Researcher: The target is a glyoxalase-like domain-containing protein: MNARIDHLVIAADSLEQGAAWCAATFGVRPAGGGKHAFMGTHNQVMAISSESFPDCYLEVIAIDPDAPAPGRARWFGLDHPALRDALRDSPRLVHAVARTQKIETLCRELDSLALNPGELLAAQRETPYGLLKWRITVRQDGRLECSGALPSLIHWQGEHPCAHLPPTDLSLRQLALRGIPRQAVDVLQLPAVDTDPIDGNVPLDAVQQAPLTATLESPRGRVVLDAWHIGG

The starting minibinder is: GFDVTLMLHGPDGRLRAAAQRYLRPSDPRLSVQLLTLLVELEILSAEGDDPDGVEARVTVSPADPDSEITEPFTLEVRIDPVPDDR

Co-folded model of the target and the binder:
């Protein structure tokens, strides 16, 4: 109960590409979202809640061409040239975010394991349904730990976004995370998540598995997504 | 209305808080709305006293054709820490 999966992150070259991909892949389009000009990104979101993953959503996120340069590296590794090249071909699952009420404690524990989840960014944005306020871990370089397998941490300081998302026929059924040190798995204690932690001397590159695999149930049937990562 | 992006940086130059808001030409005036937002973000970012203060960058852009401004502008403001000893 230290954290639970909050949302999946699908990177796209544009929101238009991402929405079209969601319709083709799942038969469901994102309905909500907003802008994060301070990161030079914008998103669209849709509910993917299930019994095992309550109040869970899918985020399609892209660099916002109308936003000024943010003056920093964008979150989720969106500035990485290899990812940008891959997004020209197709949107990609890149990450999962975990919510917690203990974000400072979990950050300290991960730091004590020589993992860098990033520093806390306090953020807010207005929606038609009220103000969203949160704190999220973001590295200064925008990169993700463990090739994206180590979730970023988020602390919602008010109503959760799913409170105002319409239900969908898309649901998250399974999530596997691979390549996280066992001690970090023990810190997070993620319910309903299949973990395959690193136990000593087996290098991640010797295992030809994606750092994340998500299984979703949709109107188009079951969909299995392997996450993109550098070298994959 | 106005699109407002607000970013608070600590003395180490790292981003600590940010907001993306749409502000309407209404009561109160834009300047009061911006001040209120800065206070909210400083409280959110600090979780208490910030001994070194913060640097705020506020970008205000016209959000629609009838906005009071015709081009975006950016302000940078130093917000010094205020002791709370009441």
């Amino acid at each position: 109960m230290n954290a639970r999966i909050d949302h999946l992150v699908i990177a796209a070259d544009s929101l238009e590409q991402g929405a079209a991909w969601c319709a083709a892949t799942f038969g469901v389009r994102p309905a909500g979202g907003g802008k994060h000009a301070f990161m030079g990104t914008h998103n669209q979101v849709m509910a993917i809640s299930s019994e095992s993953f309550p109040d869970c959503y899918l985020e399609v996120i892209a660099i916002d061409p109308d936003a000024p340069a943010p003056g920093r590296a964008r979150w989720f590794g969106l500035d990485h040239p290899a990812l940008r090249d891959a997004l020209r071909d197709s949107p990609r699952l890149v990450h999962a975010v975990a919510r917690t009420q203990k974000i400072e404690t979990l950050c300290r524990e991960l730091d004590s394991l020589a993992l860098n989840p990033g520093e806390l960014l306090a953020a807010q944005r207005e929606t038609p349904y009220g103000l969203l306020k949160w704190r999220i871990t973001v590295r200064q370089d925008g990169r993700l730990e463990c090739s994206g397998a180590l979730p970023s941490l988020i602390h919602w300081q008010g109503e959760h976004p799913c409170a105002h998302l319409p239900p969908t026929d898309l649901s998250l059924r399974q999530l596997a995370l691979r390549g996280i040190p066992r001690q970090a798995v023990d810190v997070l204690q993620l319910p309903a998540v299949d973990t395959d932690p690193i136990d000593g001397n087996v290098p991640l590159d010797a295992v030809q598995q994606a750092p994340l695999t998500a299984t979703l149930e949709s109107p188009r049937g079951r969909v299995v997504l392997d996450a993109w990562h550098i070298g994959g | 209305g106005f699109d407002v992006t607000l970013m608070l940086h600590g003395p180490d130059g790292r981003l600590r808080a940010a907001a993306q808001r749409y502000l309407r030409p209404s009561d109160p005036r834009l300047s009061v709305q911006l001040l209120t937002l800065l206070v909210e973000l400083e409280i959110l970012s600090a979780e208490g006293d910030d001994p070194d203060g913060v640097e705020a960058r506020v970008t205000v852009s016209p959000a629609d054709p009838d906005s009071e401004i015709t081009e975006p502008f950016t302000l940078e403001v130093r917000i010094d820490p205020v002791p709370d000893d009441r």

Modeller: Every structure here, and every verdict on whether binding rises, falls or holds, is computed rather than measured.

Researcher: Does binding survive the binder replacements A18V, A19H and Q20N intact?

Modeller: No, it is predicted to weaken sharply, so the starting design remains the current lead. In its second strand, A18 and Q20 pair backbone to backbone with target A122, Q124 and E126, while A19 rests against target Q124. The mutant has no reliable placement, so the cause is unclear.

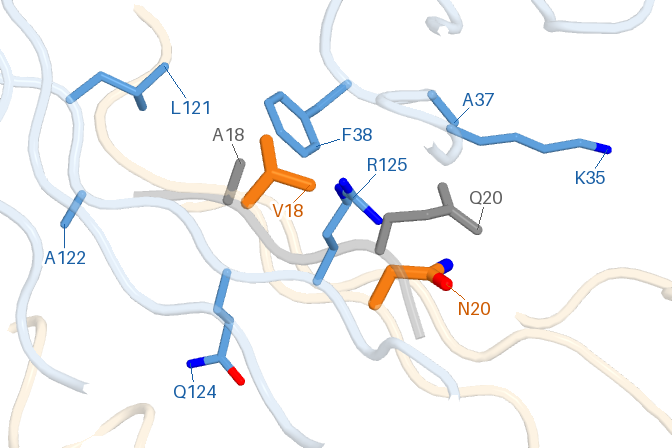
A18V and Q20N overlaid on the earlier pose near target F38 and Q124, with old side chains gray, new ones orange and target residues blue. Dashes in these pictures mark polar contacts in a single prediction; the text follows the consensus of the predictions, so the two can differ.

Researcher: If we make H9Y and Q33E, do we lose affinity?

Modeller: No, predicted affinity rises, and this becomes the current lead. Neither position had a steady contact, and Y9 now only grazes target P70. The benefit may be indirect: binder L15 gains packing against target R72, and binder Q20 and E40 gain hydrogen bonds to the target's K35 backbone and Q124, respectively.

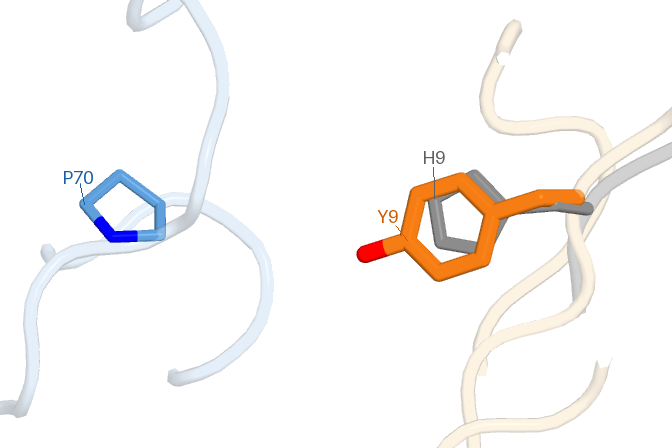
H9Y beside target P70.

Researcher: How would R16K, Y22W and E40D change the interaction?

Modeller: They are predicted to leave it about the same, so none is kept. Binder positions 16 and 22 retain their hydrogen bonds to target A122 and E126, plausibly because these involve backbone. The shorter D40 loses the bond to target Q124.

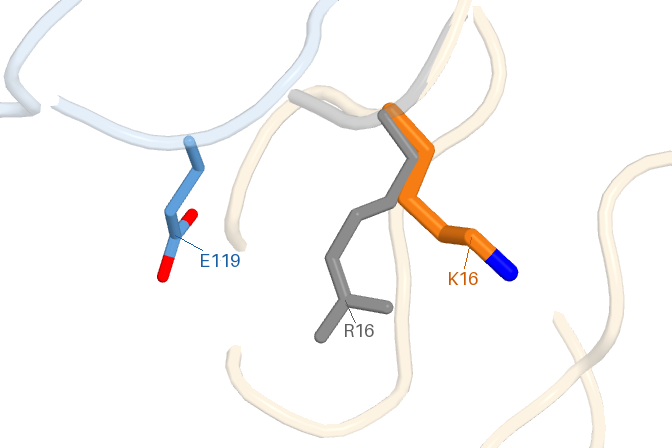
R16K beside target E119.

Researcher: What do L15E, Y22E and R57M do to the strength of the complex?

Modeller: They weaken the modelled complex greatly, leaving no dependable pose. In the current lead, L15 lies against target R72 and L121, Y22 bonds to target E126, and R57 skims target P70. Adding negative charge near a target strand bearing E119 and E126 may be unfavorable.

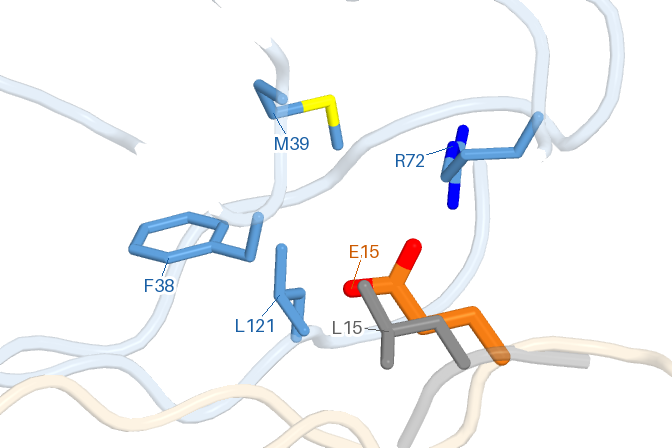
L15E overlaid on the earlier pose near target F38, R72 and L121.

Researcher: With A19L, L37K and E40L, would the binder hold on more firmly?

Modeller: No, far less firmly in the prediction, which settles on no clear arrangement. All three original residues meet target Q124, L37 only lightly. Leucine cannot reproduce E40's side-chain hydrogen bond, and it might be too bulky at binder position 19.

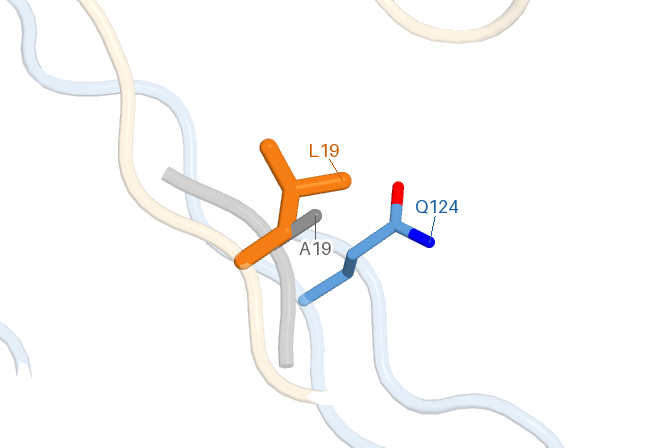
A19L beside target Q124.

Researcher: Do A18H and R21H weaken binding?

Modeller: Yes, predicted binding falls steeply, and the placement becomes uncertain. Binder A18 sits against target F38, where a histidine ring may fit poorly. Binder R21 hydrogen-bonds to target Q124 and stretches along E126 and L131, a reach histidine probably lacks.

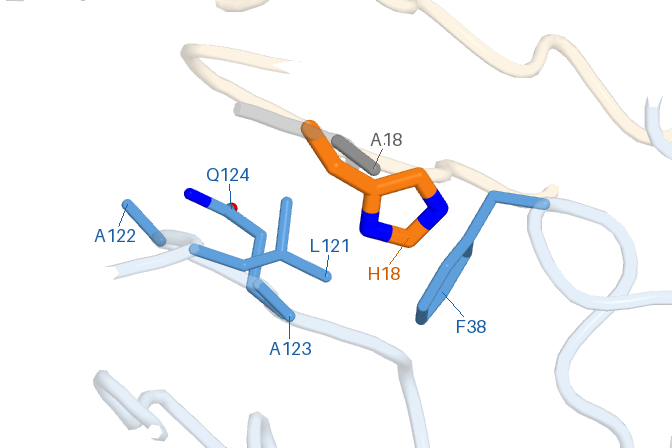
A18H overlaid on the earlier pose near target F38, L121 and A123.

Researcher: Does binding survive A18V, A19G and E40T intact?

Modeller: Yes, and it is predicted to improve, making this the current lead. V18 keeps the backbone pairing and offers target F38 more hydrophobic surface. G19 and T40 largely give up contact with target Q124, while binder E33 gains a backbone hydrogen bond to it. No replacement earns sole credit, but valine's acceptance here suggests that A19H or Q20N hurt the first mutant.

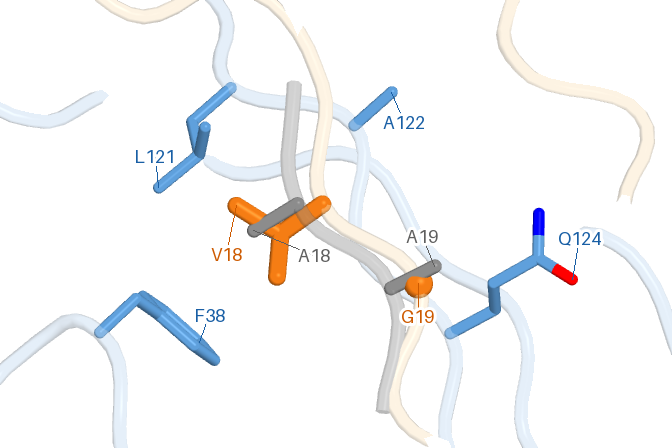
A18V and A19G near target F38, L121 and Q124.

Researcher: If we make T5L and V18W, do we lose affinity?

Modeller: Yes, computed affinity drops a long way, with no trustworthy pose. Binder T5, in the first strand, only brushes target A37. V18 meets target F38 right at the paired strands, which tryptophan's bulk could force apart.

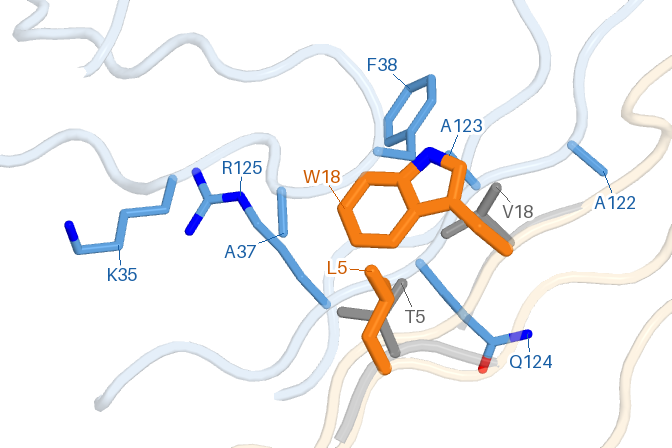
V18W and T5L near target A37, F38 and A123.

Researcher: How would Y9H, V18A and E33Q change the interaction?

Modeller: They would weaken it greatly in the prediction, leaving the pose unresolved. Binder Y9 has no steady contact, but V18 touches target F38 and E33 bonds to target Q124. These reversions leave only G19 and T40 differing from the start, so that pair seems to need support from at least one of the reverted replacements.

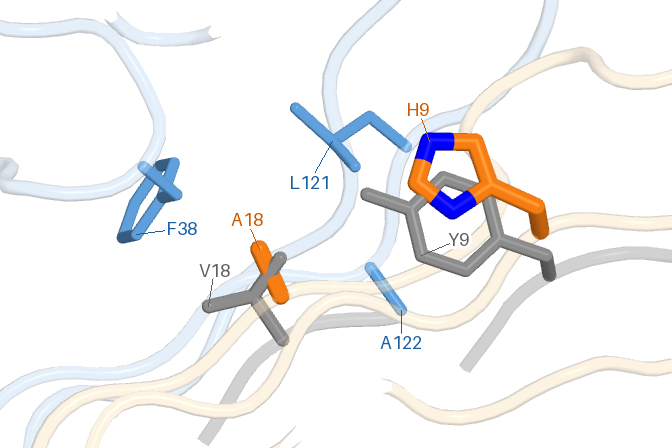
V18A and Y9H, shown with target F38, L121 and A122.

Researcher: What do V18M, R21S and Y22K do to the strength of the complex?

Modeller: They greatly reduce its predicted strength, and the pose shifts. M18 reaches beyond target F38 to M39, L121 and A123. However, S21 loses the hydrogen bond to target Q124 and scarcely meets E126, while K22 loses steady contact altogether. Extra hydrophobic packing apparently cannot offset the losses further along the strand.

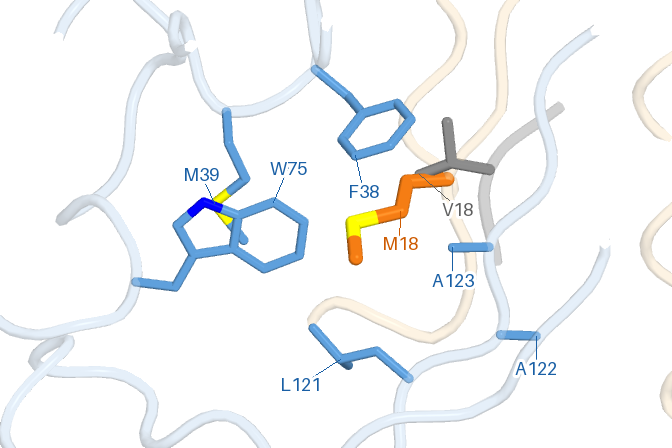
V18M among target F38, M39, L121 and A123.

Researcher: With M7F, L15H and V18L, would the binder grip more firmly?

Modeller: No, its expected grip is much weaker, with no convincing placement. Binder M7 and V18 both contact target F38, and binder L15 covers target L121. Larger side chains may crowd this hydrophobic patch, while histidine makes its covering more polar.

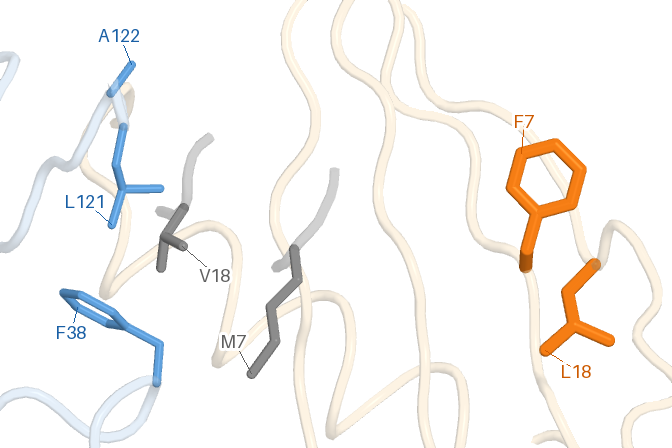
V18L and M7F overlaid on the earlier pose near target F38 and L121.

Researcher: Do A17M, R21L and L35V weaken binding?

Modeller: Yes, severely in the prediction, and no clear pose emerges. Binder A17 sits against target A122, which binder L35 just grazes, so room for methionine may be limited. Leucine also cannot make R21's side-chain hydrogen bond to target Q124.

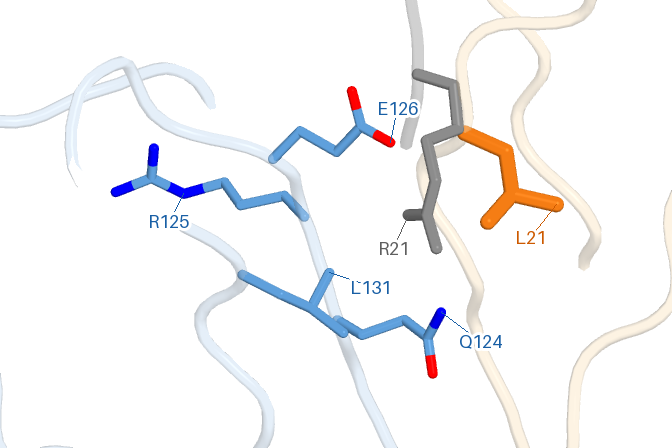
R21L near target Q124, E126 and L131.

Researcher: Does binding survive R14K and V18R intact?

Modeller: No, modelled binding weakens drastically and the pose is uncertain. Binder R14, in a loop, forms a salt bridge with target E119 and touches Q140. Lysine preserves that charge, so the likelier problem is a long, charged arginine replacing valine against target F38, though neither replacement is isolated.

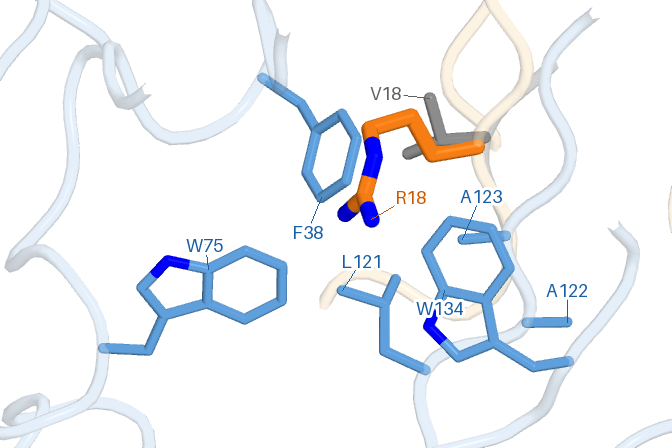
V18R overlaid on the earlier pose near target F38, W75 and L121.

Researcher: If we make L15M, A17K and L35P, do we lose affinity?

Modeller: Yes, predicted affinity falls heavily. Binder L15 and A17 make nonpolar contacts with target L121 and A122, and binder L35 is marginal. Lysine could disturb that fit, or proline could reshape its loop, but without a reliable pose the contacts cannot say which.

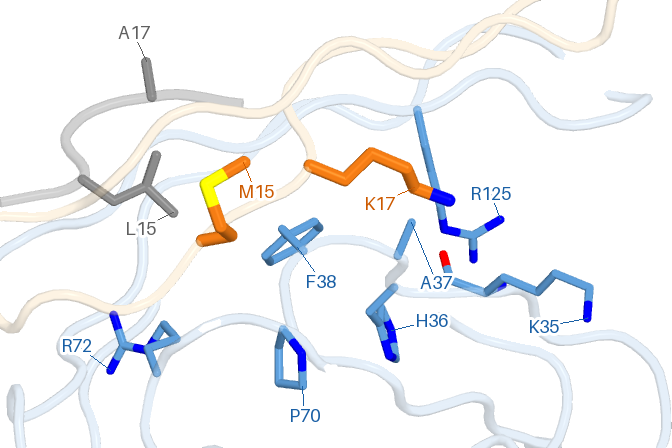
L15M and A17K overlaid on the earlier pose, with target F38, P70 and R72.

Researcher: How would M7V, G19Y and Q20T change the interaction?

Modeller: They are expected to weaken it greatly, leaving no settled placement. Binder Q20 hydrogen-bonds to the backbone of target K35 and A37 and lies against F38 and R125. Threonine is probably too short for that role. V7 may also fall short of target F38, and Y19 may crowd target Q124.

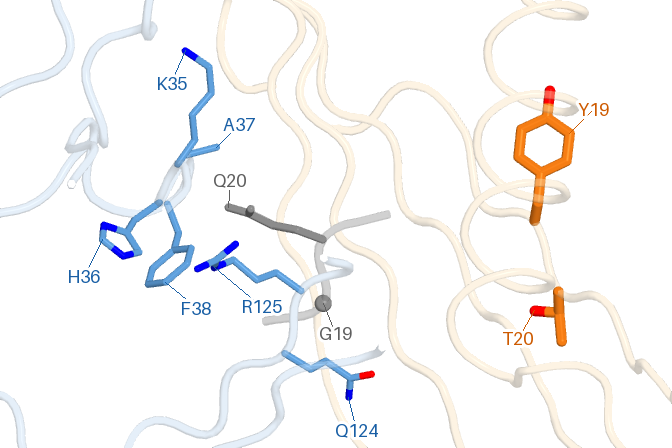
Q20T and G19Y overlaid on the earlier pose near target K35, A37 and Q124.

Researcher: What do L15Q, A17I and Q20E do to the strength of the complex?

Modeller: Its computed strength plunges, and the binder cannot be placed with confidence. Glutamate matches Q20's length but lacks the amide that can donate hydrogen bonds to the target loop's backbone. Added polarity against target L121 and added bulk against target A122 could also contribute.

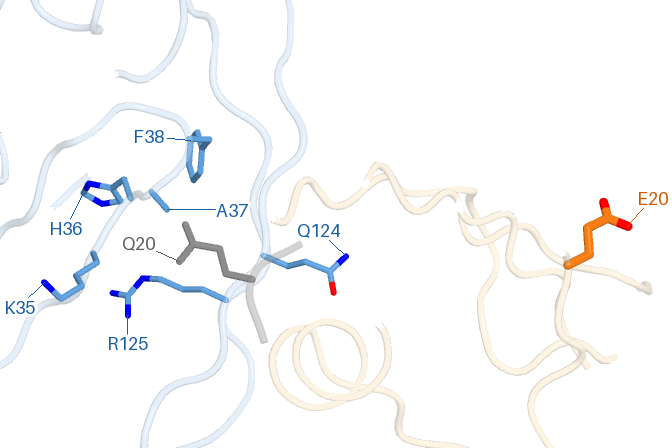
Q20E overlaid on the earlier pose near target K35, A37 and R125.

Researcher: With R16F, A17T and E33K, would the binder hold on more firmly?

Modeller: No, much less firmly in the prediction, and it moves to a different site. F16 pairs with the backbone of target R222 instead of A122, T17 only skims that region, and K33 loses the bond to target Q124. The contacts do not reveal what drives the move.

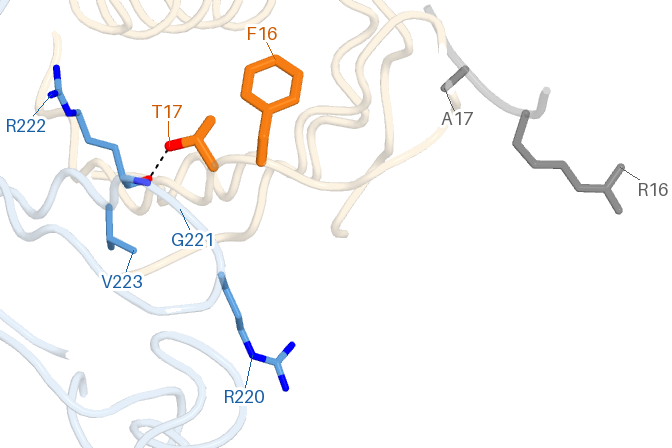
R16F and A17T near target R220, R222 and V223, with the old binder overlaid on the new pose.

Researcher: Do D3E, R16K and G19A weaken binding?

Modeller: No, they strengthen predicted binding, and all are kept. K16 retains backbone pairing with target A122 and adds a salt bridge to E119. A19 restores packing against target Q124, binder V18 gains contact with target A123, and E3 newly brushes target K35. R16K also appeared in an earlier neutral mutant, without that bridge, so the credit belongs to the combination.

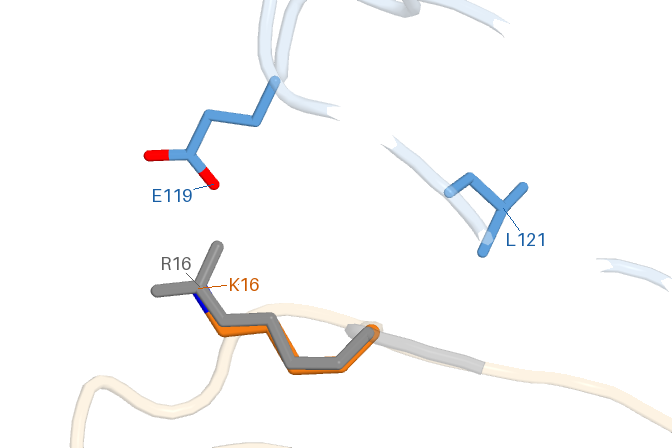
R16K near target E119 and L121.

Researcher: Which design is best overall?

Modeller: This last mutant, which is predicted to bind far better than the start. It carries D3E, H9Y, R16K, A18V, Q33E and E40T: GFEVTLMLYGPDGRLKAVAQRYLRPSDPRLSVELLTLLVTLEILSAEGDDPDGVEARVTVSPADPDSEITEPFTLEVRIDPVPDDR

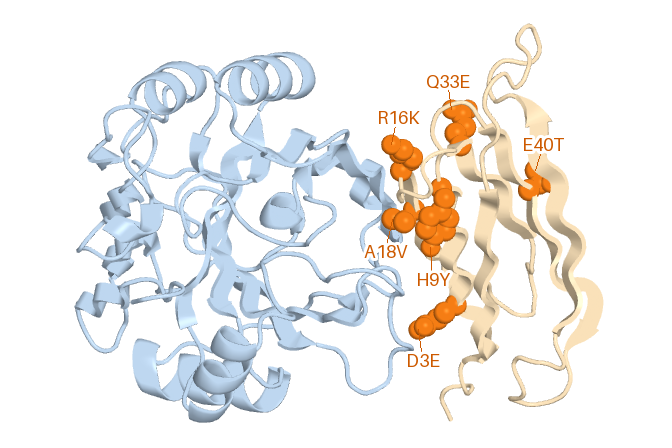
The final complex, with the target pale blue, the binder pale orange and side chains that differ from the start as orange spheres.

Researcher: What does this target want from a binder?

Modeller: The predictions favor a strand whose positions 16, 18 and 20 pair with the backbone of target A122, Q124 and E126. Beside it, they favor hydrophobic M7, L15 and a compact V18 over target F38 and L121, with small residues at binder positions 17 and 19. Binder Q20 supplies an amide for the target's K35 and A37 backbone, and binder R21 offers a long hydrogen-bonding side chain to target Q124. Positive charges at binder positions 14 and 16 complement target E119.

They disfavor mutants with anything larger than valine at binder position 18, bulk at 17 or 19, polar residues at 15, or replacements of Q20 or R21. Because the replacements came in groups, each of these preferences is an inference.